The target was a BD-FAE-like domain-containing protein from Actinomycetes, possibly one domain of a longer chain: MTTTGDGVQPEGYPARLARLTDVPDGAYRTVRYGPAPEQFGEYWPGGDGAAVVLVHGGYWRKRYRLDLMRLLAADLNARGFAVWNIEYRRMDMAGGGWPGTFDDVSAALDAVTGLDGGAVDPARVGLVGHSAGGHLALWAAHRAAGPGRVSPAAVVSLAGVCDLVTAARLGLSNGAVAELLGGGPDDLPEVYRRADPMALVPLGVPQLVVHGTADEDVPIELSRRYAEAAGREAVLLTLPDADHMDVITPGTAAWARIAEELGRLLPPGR

The starting binder was a nanobody, numbered here sequentially along its chain: QVQLVESGGGLVQAEGSLRLSCLVSGDIFIMSTLGWYRQAPGKQREFVARISFLDVTKYADSVRGRFTISKDNSKKTLYLQMGSLQPEDTAVYYCRLNRLGVYWGQGTQVTVSS

Predicted complex (target, then binder):
Amino acid sequence: MTTTGDGVQPEGYPARLARLTDVPDGAYRTVRYGPAPEQFGEYWPGGDGAAVVLVHGGYWRKRYRLDLMRLLAADLNARGFAVWNIEYRRMDMAGGGWPGTFDDVSAALDAVTGLDGGAVDPARVGLVGHSAGGHLALWAAHRAAGPGRVSPAAVVSLAGVCDLVTAARLGLSNGAVAELLGGGPDDLPEVYRRADPMALVPLGVPQLVVHGTADEDVPIELSRRYAEAAGREAVLLTLPDADHMDVITPGTAAWARIAEELGRLLPPGR
Amino acid sequence: QVQLVESGGGLVQAEGSLRLSCLVSGDIFIMSTLGWYRQAPGKQREFVARISFLDVTKYADSVRGRFTISKDNSKKTLYLQMGSLQPEDTAVYYCRLNRLGVYWGQGTQVTVSS
């Protein structure tokens, strides 16, 4: 909903943004999945067995944290989903970067079915990542099946950094991809082949790839190129005039559509 | 309510420097594109610089190399470091925040004497 001609802003939008980080006590509990300070998540119990794992962005850098996703967590939980909003080791901290950042997302994903006494149906887990977290979500979906592994039923990339070779060659965020992986694609082609979603398709899972046309933080072309490479597994949803943060802002038509599509991609409950 | 409060303006000699600040109320700062605009007497308000959520910067050609935009998320404060100031930089400088709507500060006067 946009403001009216008299300049009055919708009551819900400013109030909800002012309280982004101030959710009610007891809305979620903090659960650790490993011994490092960053190996935890915020678990929001749901009612019907479906769960969404949220992976925050910030170009894999220390200064960006999971609290960026708390509005999405609250919104998805209000829609009936359990939500596992994860933190992970990032660059600029011990054990972060390749491979620790990736190991953490993998470990956090695998932990989701044990958080609530069997309440989460392992066949009904969606994985949703924003920005750098979109890259990590797509990467995590490629993992081989095995004992203790959670295979997401659907993956959503929200303005994701989903073409790492291109992002590295463009020098995005002062060379964040090269910092993440320890070097450039010409120097470390094997690392890029393992980390870059462009090199991992087909993932074997339905994907929704979302990007706003006004995004100045991550070029929309990364999502367009990824969706083309993923072929029939991915649906590309471009959002006119949406920026990098609109895709994680509840109360917009953009987010409502994303949440609806995610619900369609997950198997129905029993 | 979202409020933007600028400070740091004043009178400075040509070739001098100033640092403008804009304090923003609330967490909306963190999720927003932030910028500086200016308006000289008798002219339209014009773009000076902006910084995105992930610190991608853009500058007007007239200030590139002389001005630096930055922000501090913990202090919810946007900055404009202005160097090599010229009389043509004299204007009211406005802080702008854009997140599902546009918010402006009241402005701070910068006057550059020759």

The site combined helices and loops. The binder's CDR1 lay against the target's Leu17 to Thr21, while CDR2 reached a hydrophobic patch around Tyr64, His244 and Met245 and the charged residues Arg63, Glu216 and Asp217. CDR3 met the target's Tyr13, Asp243 and Asp246. All structures and binding effects here were model predictions, and experiments might show otherwise. Each trial was compared with the parent sequence, the best design up to that point.

## Trial 1: Asp55Glu

The Asp55Glu variant was predicted to be a stronger binder than the starting design, and it became the parent sequence. Both residues, in CDR2, formed a salt bridge with the target's Arg63. Glutamate's extra methylene may have let the charges meet more comfortably, although the binder's Leu54 lost its contact with the target's His244.

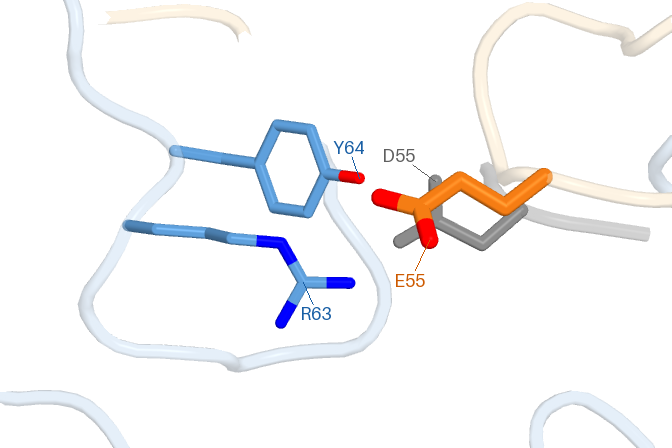
Asp55Glu beside the target's Arg63 and Tyr64, with the old side chain in gray, the new one in orange and target residues in blue. Dashes in these pictures mark polar contacts in a single prediction; the text counts only contacts that most of the models share.

## Trial 2: Phe53Glu and Val102Thr

The Phe53Glu/Val102Thr mutant looked like a large step backward in the predictions, with no reliable binding pose. Phe53 of CDR2 had nestled among the target's Tyr64, Leu68, His244 and Met245, and the backbone of Val102 in CDR3 had hydrogen-bonded to the target's Thr4. Placing a carboxylate in that largely hydrophobic patch was plausibly costly, though neither mutation was tested alone.

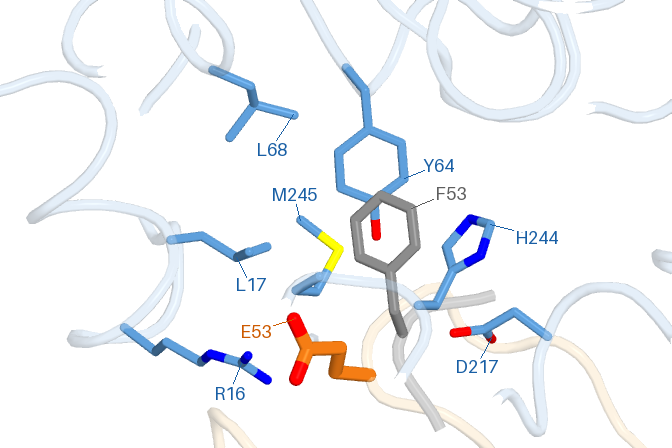
Phe53Glu with the target's Tyr64, Leu68, His244 and Met245.

## Trial 3: Val56Leu and Val102Ala

Carrying Val56Leu and Val102Ala, the binder was predicted to bind worse than the parent sequence. Leu56 in CDR2 rested on the target's Asp217, which valine had only grazed, and Ala102 lacked the bond to the target's Thr4. The binder's Arg99 gained hydrogen bonds, but its Met31 left the target's Leu20 and Ile248, and the lost packing may have mattered more.

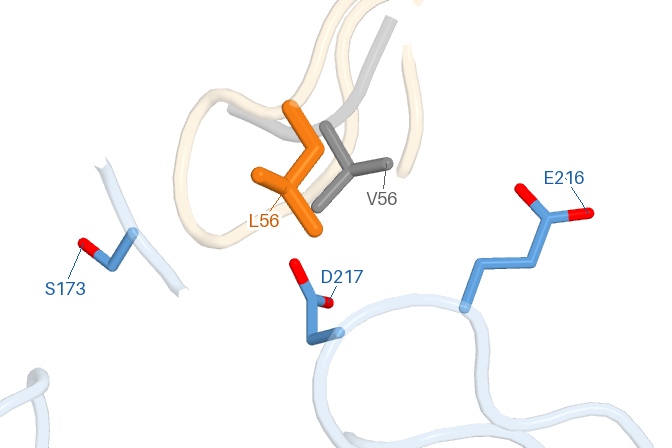
Val56Leu near the target's Glu216 and Asp217.

## Trial 4: Thr33Tyr and Arg99His

With Thr33Tyr and Arg99His, the binder ended up with far worse predicted binding. In CDR1, Thr33 had scarcely reached the target, whereas Tyr33 lay against its Glu216 and Asp243 and hydrogen-bonded to Asp217. In CDR3, His99 touched the target's Tyr13 but lost arginine's salt bridges to Asp243 and Asp246. A shorter, mostly neutral histidine probably suited this acidic pair poorly.

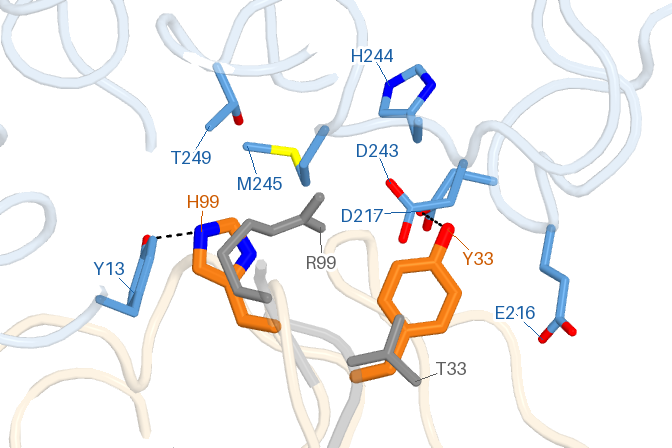
Arg99His and Thr33Tyr with the target's Tyr13, Glu216, Asp217 and Asp243.

## Trial 5: Gly26Asp

Gly26Asp made predicted binding weaker. Gly26 in CDR1 had brushed the target's Ala18, and aspartate found no stable partner. Small gains and losses elsewhere did not explain the result, although the loop may have needed glycine's flexibility.

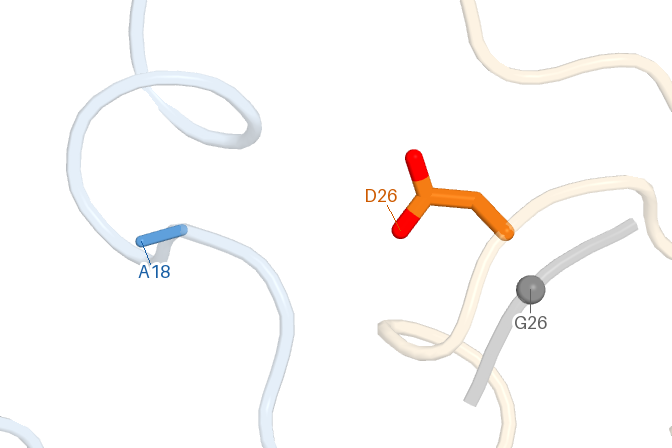
Gly26Asp near the target's Ala18.

## Trial 6: Glu55Tyr and Leu100Lys

The Glu55Tyr/Leu100Lys variant was modelled as a much weaker binder than the parent sequence. Tyr55 gave up the salt bridge to the target's Arg63. Lys100 in CDR3 paired with the target's Asp246, but abandoned leucine's backbone hydrogen bond to Tyr13 and its packing against Tyr13, Leu17, Thr249 and Thr252. The binder shifted, and the new ion pair apparently could not repay these losses.

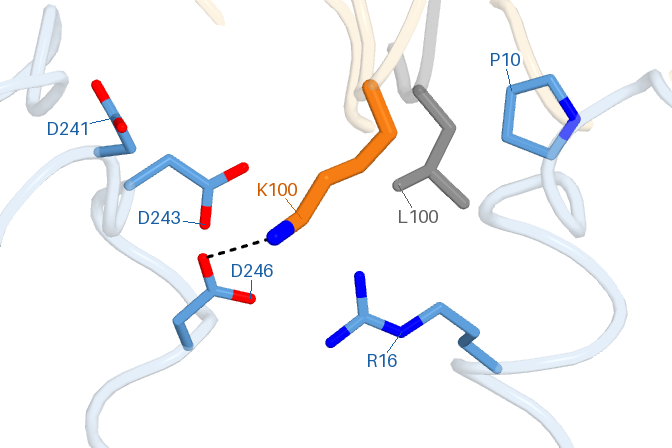
Leu100Lys near the target's Asp243 and Asp246, with the old binder superimposed on the new pose.

## Trial 7: Thr33Arg and Val102Thr

The Thr33Arg/Val102Thr mutant looked like an improvement in the model and became the parent sequence. Arg33 formed a salt bridge with the target's Asp243, which threonine had hardly reached, while Thr102 lost the bond to the target's Thr4 and only skimmed Gln9. The binder's Glu55 gained a hydrogen bond to the target's Tyr64, and its Leu54 returned to His244. A positive charge facing acidic loops was a plausible benefit, but its share was not isolated.

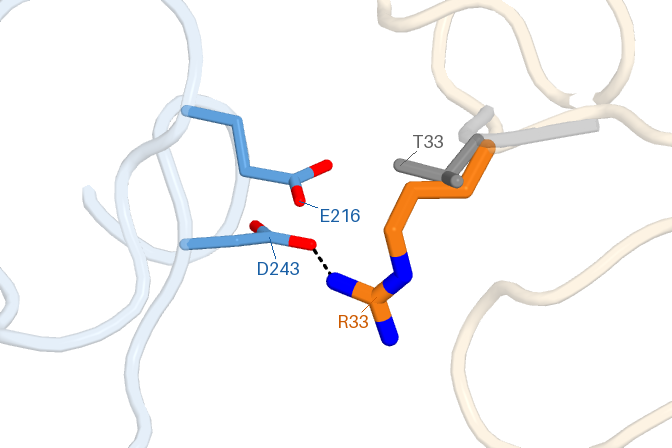
Thr33Arg beside the target's Glu216 and Asp243.

## Trial 8: Phe53Gly and Leu54Asp

Carrying Phe53Gly and Leu54Asp, the binder was expected to bind far worse, and it could not be placed with confidence. Phe53 had covered the target's Asp243, His244 and Met245, while Leu54 had fitted among Tyr59, Tyr64, Asp217 and His244. Together the mutations stripped hydrophobic bulk from CDR2 and probably set a negative charge against the target's Asp217.

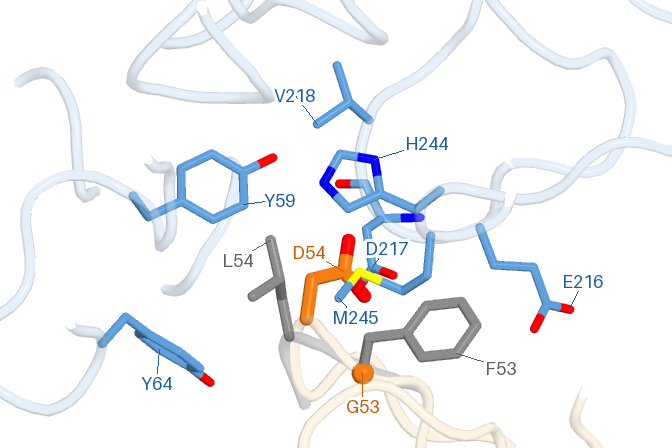
Leu54Asp and Phe53Gly with the target's Tyr59, Tyr64, Asp217, His244 and Met245, the variant being superimposed on the earlier pose.

## Trial 9: Arg50Asp and Phe53Leu

As for Arg50Asp with Phe53Leu, predicted binding ended up far worse, again without a dependable pose. Arg50 in CDR2 had formed a salt bridge with the target's Glu216, which aspartate would be expected to repel. Leucine kept position 53 hydrophobic but lacked the flat ring that had lain on the target's His244 and Met245. Either change could have been responsible.

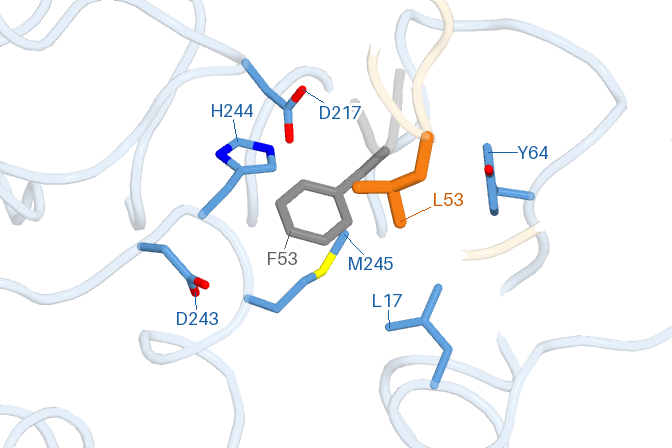
Phe53Leu with the target's Asp243, His244 and Met245.

## Trial 10: Glu55Asp and Val56Ile

Glu55Asp and Val56Ile together weakened computed binding. Asp55 retained the bonds to the target's Arg63 and Tyr64, and Ile56, like valine, sat at the fringe of Glu216 and Asp217. The contacts offered no explanation, but the result agreed with the preference for glutamate in trial 1.

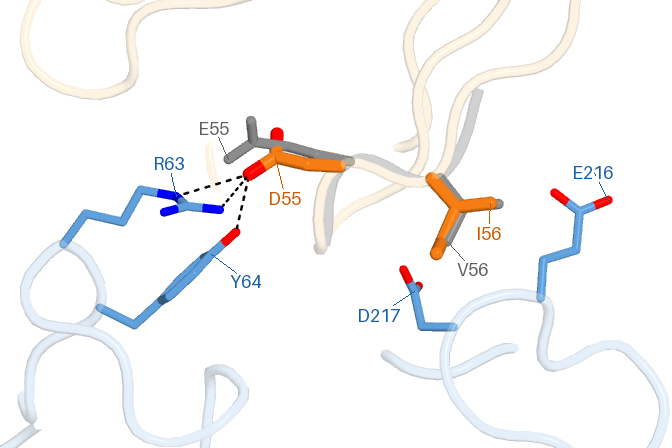
Glu55Asp and Val56Ile with the target's Arg63, Tyr64, Glu216 and Asp217.

## Trial 11: Asp27Glu and Ser52Gln

The Asp27Glu/Ser52Gln variant was predicted to be a far weaker binder than the parent sequence. Asp27 in CDR1 had hydrogen-bonded to the target's backbone at Ala18 and Leu20, whereas Glu27 merely rested on Thr21. In CDR2, Gln52 exchanged serine's hydrogen bond to the target's Asp217 for one to Glu216. Both longer side chains may have overshot partners that suited short ones.

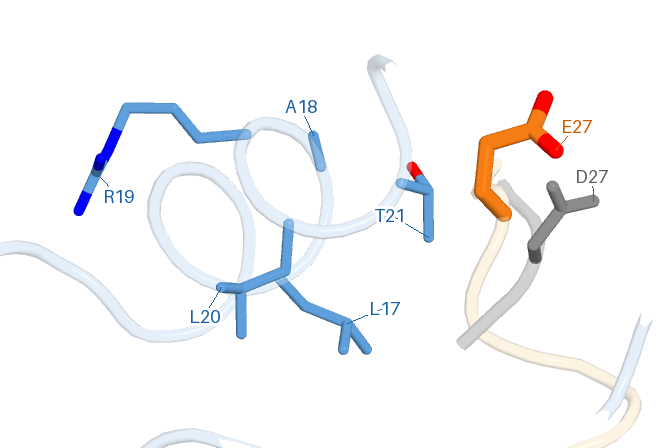
Asp27Glu alongside the target's Leu17 to Thr21.

## Trial 12: Ser52Arg and Leu100Trp

The Ser52Arg/Leu100Trp mutant looked like a step backward in the model. Arg52 gained a salt bridge to the target's Glu216 but lost the bond to Asp217. Trp100 kept leucine's contacts with the target's Tyr13 and Leu17 and added Thr249. The pose moved, however, and the binder's Ile28 came off the target's Leu17, suggesting that the added bulk was hard to accommodate.

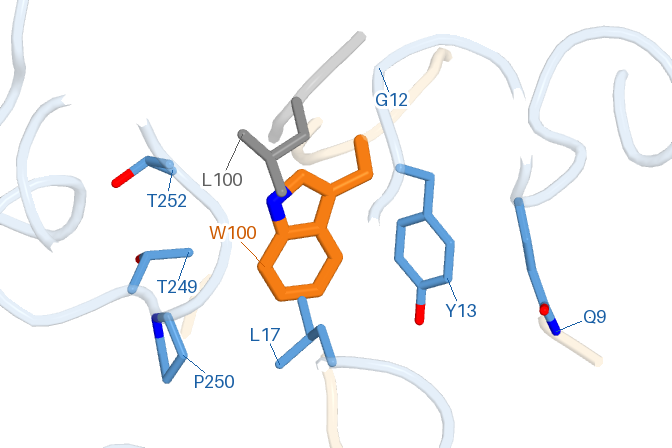
Leu100Trp with the target's Tyr13, Leu17 and Thr249.

## Trial 13: Leu54Asn

Carrying Leu54Asn, the binder was predicted to bind worse than the parent sequence. Asparagine preserved the backbone hydrogen bond to the target's Asp217 and the contact with Tyr59, but no longer packed against Tyr64 or His244. The binder shifted, and its Glu55 also lost hold of the target's Tyr64. Because the two residues are similar in size, this aromatic-lined site appeared to prefer a nonpolar side chain.

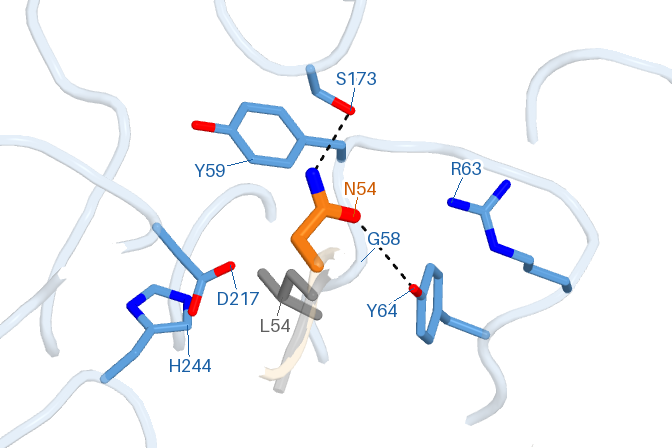
Leu54Asn among the target's Tyr59, Tyr64, Asp217 and His244.

## Trial 14: Ser52Ala

With Ser52Ala, the binder ended up binding worse in the model. Removing the hydroxyl broke the hydrogen bond to the target's Asp217. The backbone of the binder's Phe53 bonded to that aspartate instead, but this seemed an incomplete substitute.

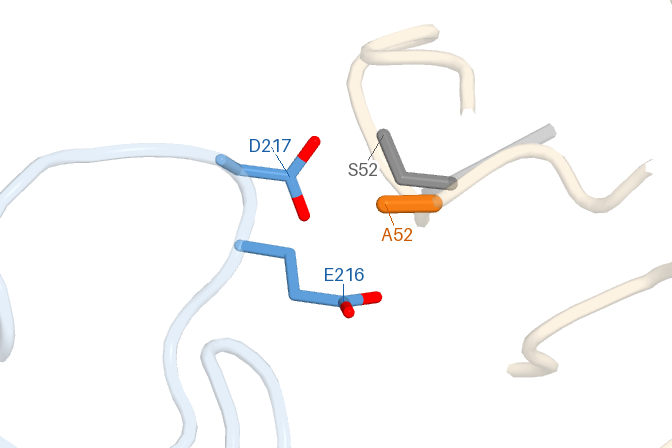
Ser52Ala beside the target's Glu216 and Asp217.

## Trial 15: Arg33Lys and Arg50Tyr

Arg33Lys and Arg50Tyr made predicted binding stronger, and the variant became the parent sequence. The salt bridge from position 33 moved from the target's Asp243 to Glu216. Tyr50 replaced arginine's salt bridge to Glu216 with a hydrogen bond and packing, and the binder's Lys58 also paired with that glutamate. The binder's Arg99 gained a hydrogen bond to the target's Thr249. A neutral residue at position 50 may have allowed the lysines to approach with less repulsion.

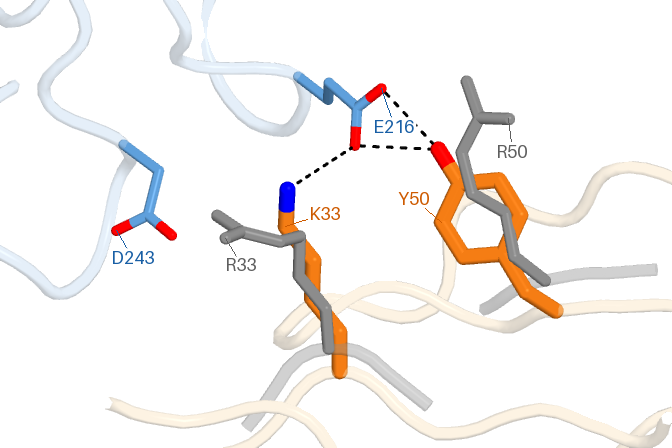
Arg33Lys and Arg50Tyr with the target's Glu216 and Asp243.

## Trial 16: Ser52Ala and Leu100Gly

The Ser52Ala/Leu100Gly variant was computed to be a much weaker binder than the parent sequence. Ala52 again lacked the bond to the target's Asp217, and glycine removed the side chain that had leaned on Tyr13 and Leu17. The pose changed, and the binder's Lys58 parted from the target's Glu216. The drop exceeded that for Ser52Ala alone, suggesting a role for Leu100, although the parent sequences differed.

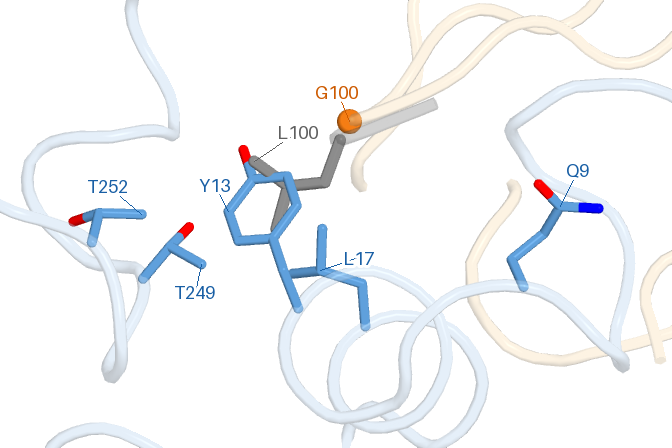
Leu100Gly near the target's Tyr13 and Leu17.

## Trial 17: Tyr50Arg and Ser52Ala

The Tyr50Arg/Ser52Ala mutant looked like a major step backward in the predictions. Arg50 restored its salt bridge to the target's Glu216, but the binder's Lys58 lost its own, and Ala52 could not hydrogen-bond to the target's Asp217. This fitted the idea of crowded positive charges, though the serine's loss probably contributed.

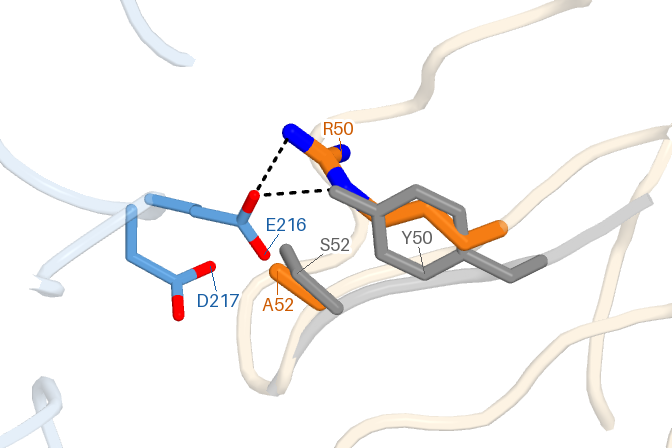
Tyr50Arg and Ser52Ala with the target's Glu216 and Asp217.

## The final design

The best design was the variant from trial 15: QVQLVESGGGLVQAEGSLRLSCLVSGDIFIMSKLGWYRQAPGKQREFVAYISFLEVTKYADSVRGRFTISKDNSKKTLYLQMGSLQPEDTAVYYCRLNRLGTYWGQGTQVTVSS

It differed from the start by Thr33Lys, Arg50Tyr, Asp55Glu and Val102Thr. Its predicted binding was far better, and its interface was modelled with confidence.

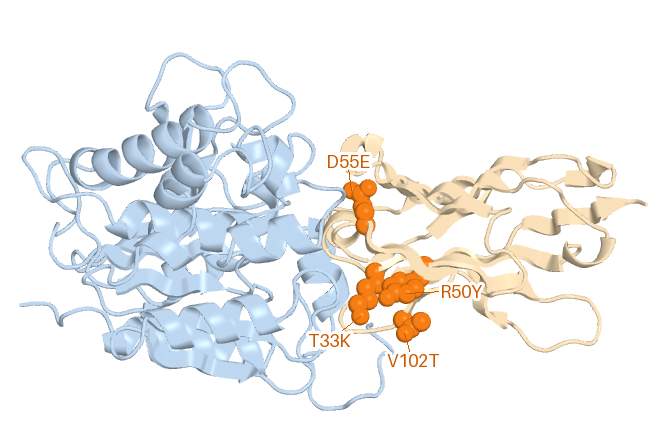
The final complex, with the target in pale blue, the binder in pale orange and the side chains that differ from the start as orange spheres.

The predictions favored a hydrophobic center in CDR2, with the binder's Phe53 on the target's His244 and Met245 and its Leu54 among Tyr59, Tyr64 and His244. They also favored a medium-sized nonpolar residue at binder position 100, against the target's Tyr13 and Leu17.

Around this packing, the preferred designs matched the target's charges: Glu55 faced its Arg63, Arg99 faced Asp243 and Asp246, and Lys33, Lys58 and neutral Tyr50 surrounded Glu216. Short polar residues suited the close hydrogen bonds, with Ser52 at the target's Asp217 and Asp27 near Ala18 and Thr21.

The predictions disfavored replacing Gly26 with aspartate, making position 54 polar or removing the hydroxyl of Ser52. On the less certain evidence of paired mutations, they also argued against losing Phe53, Arg99 or Leu100, lengthening residues 27 or 52, and placing an acid opposite the target's Glu216.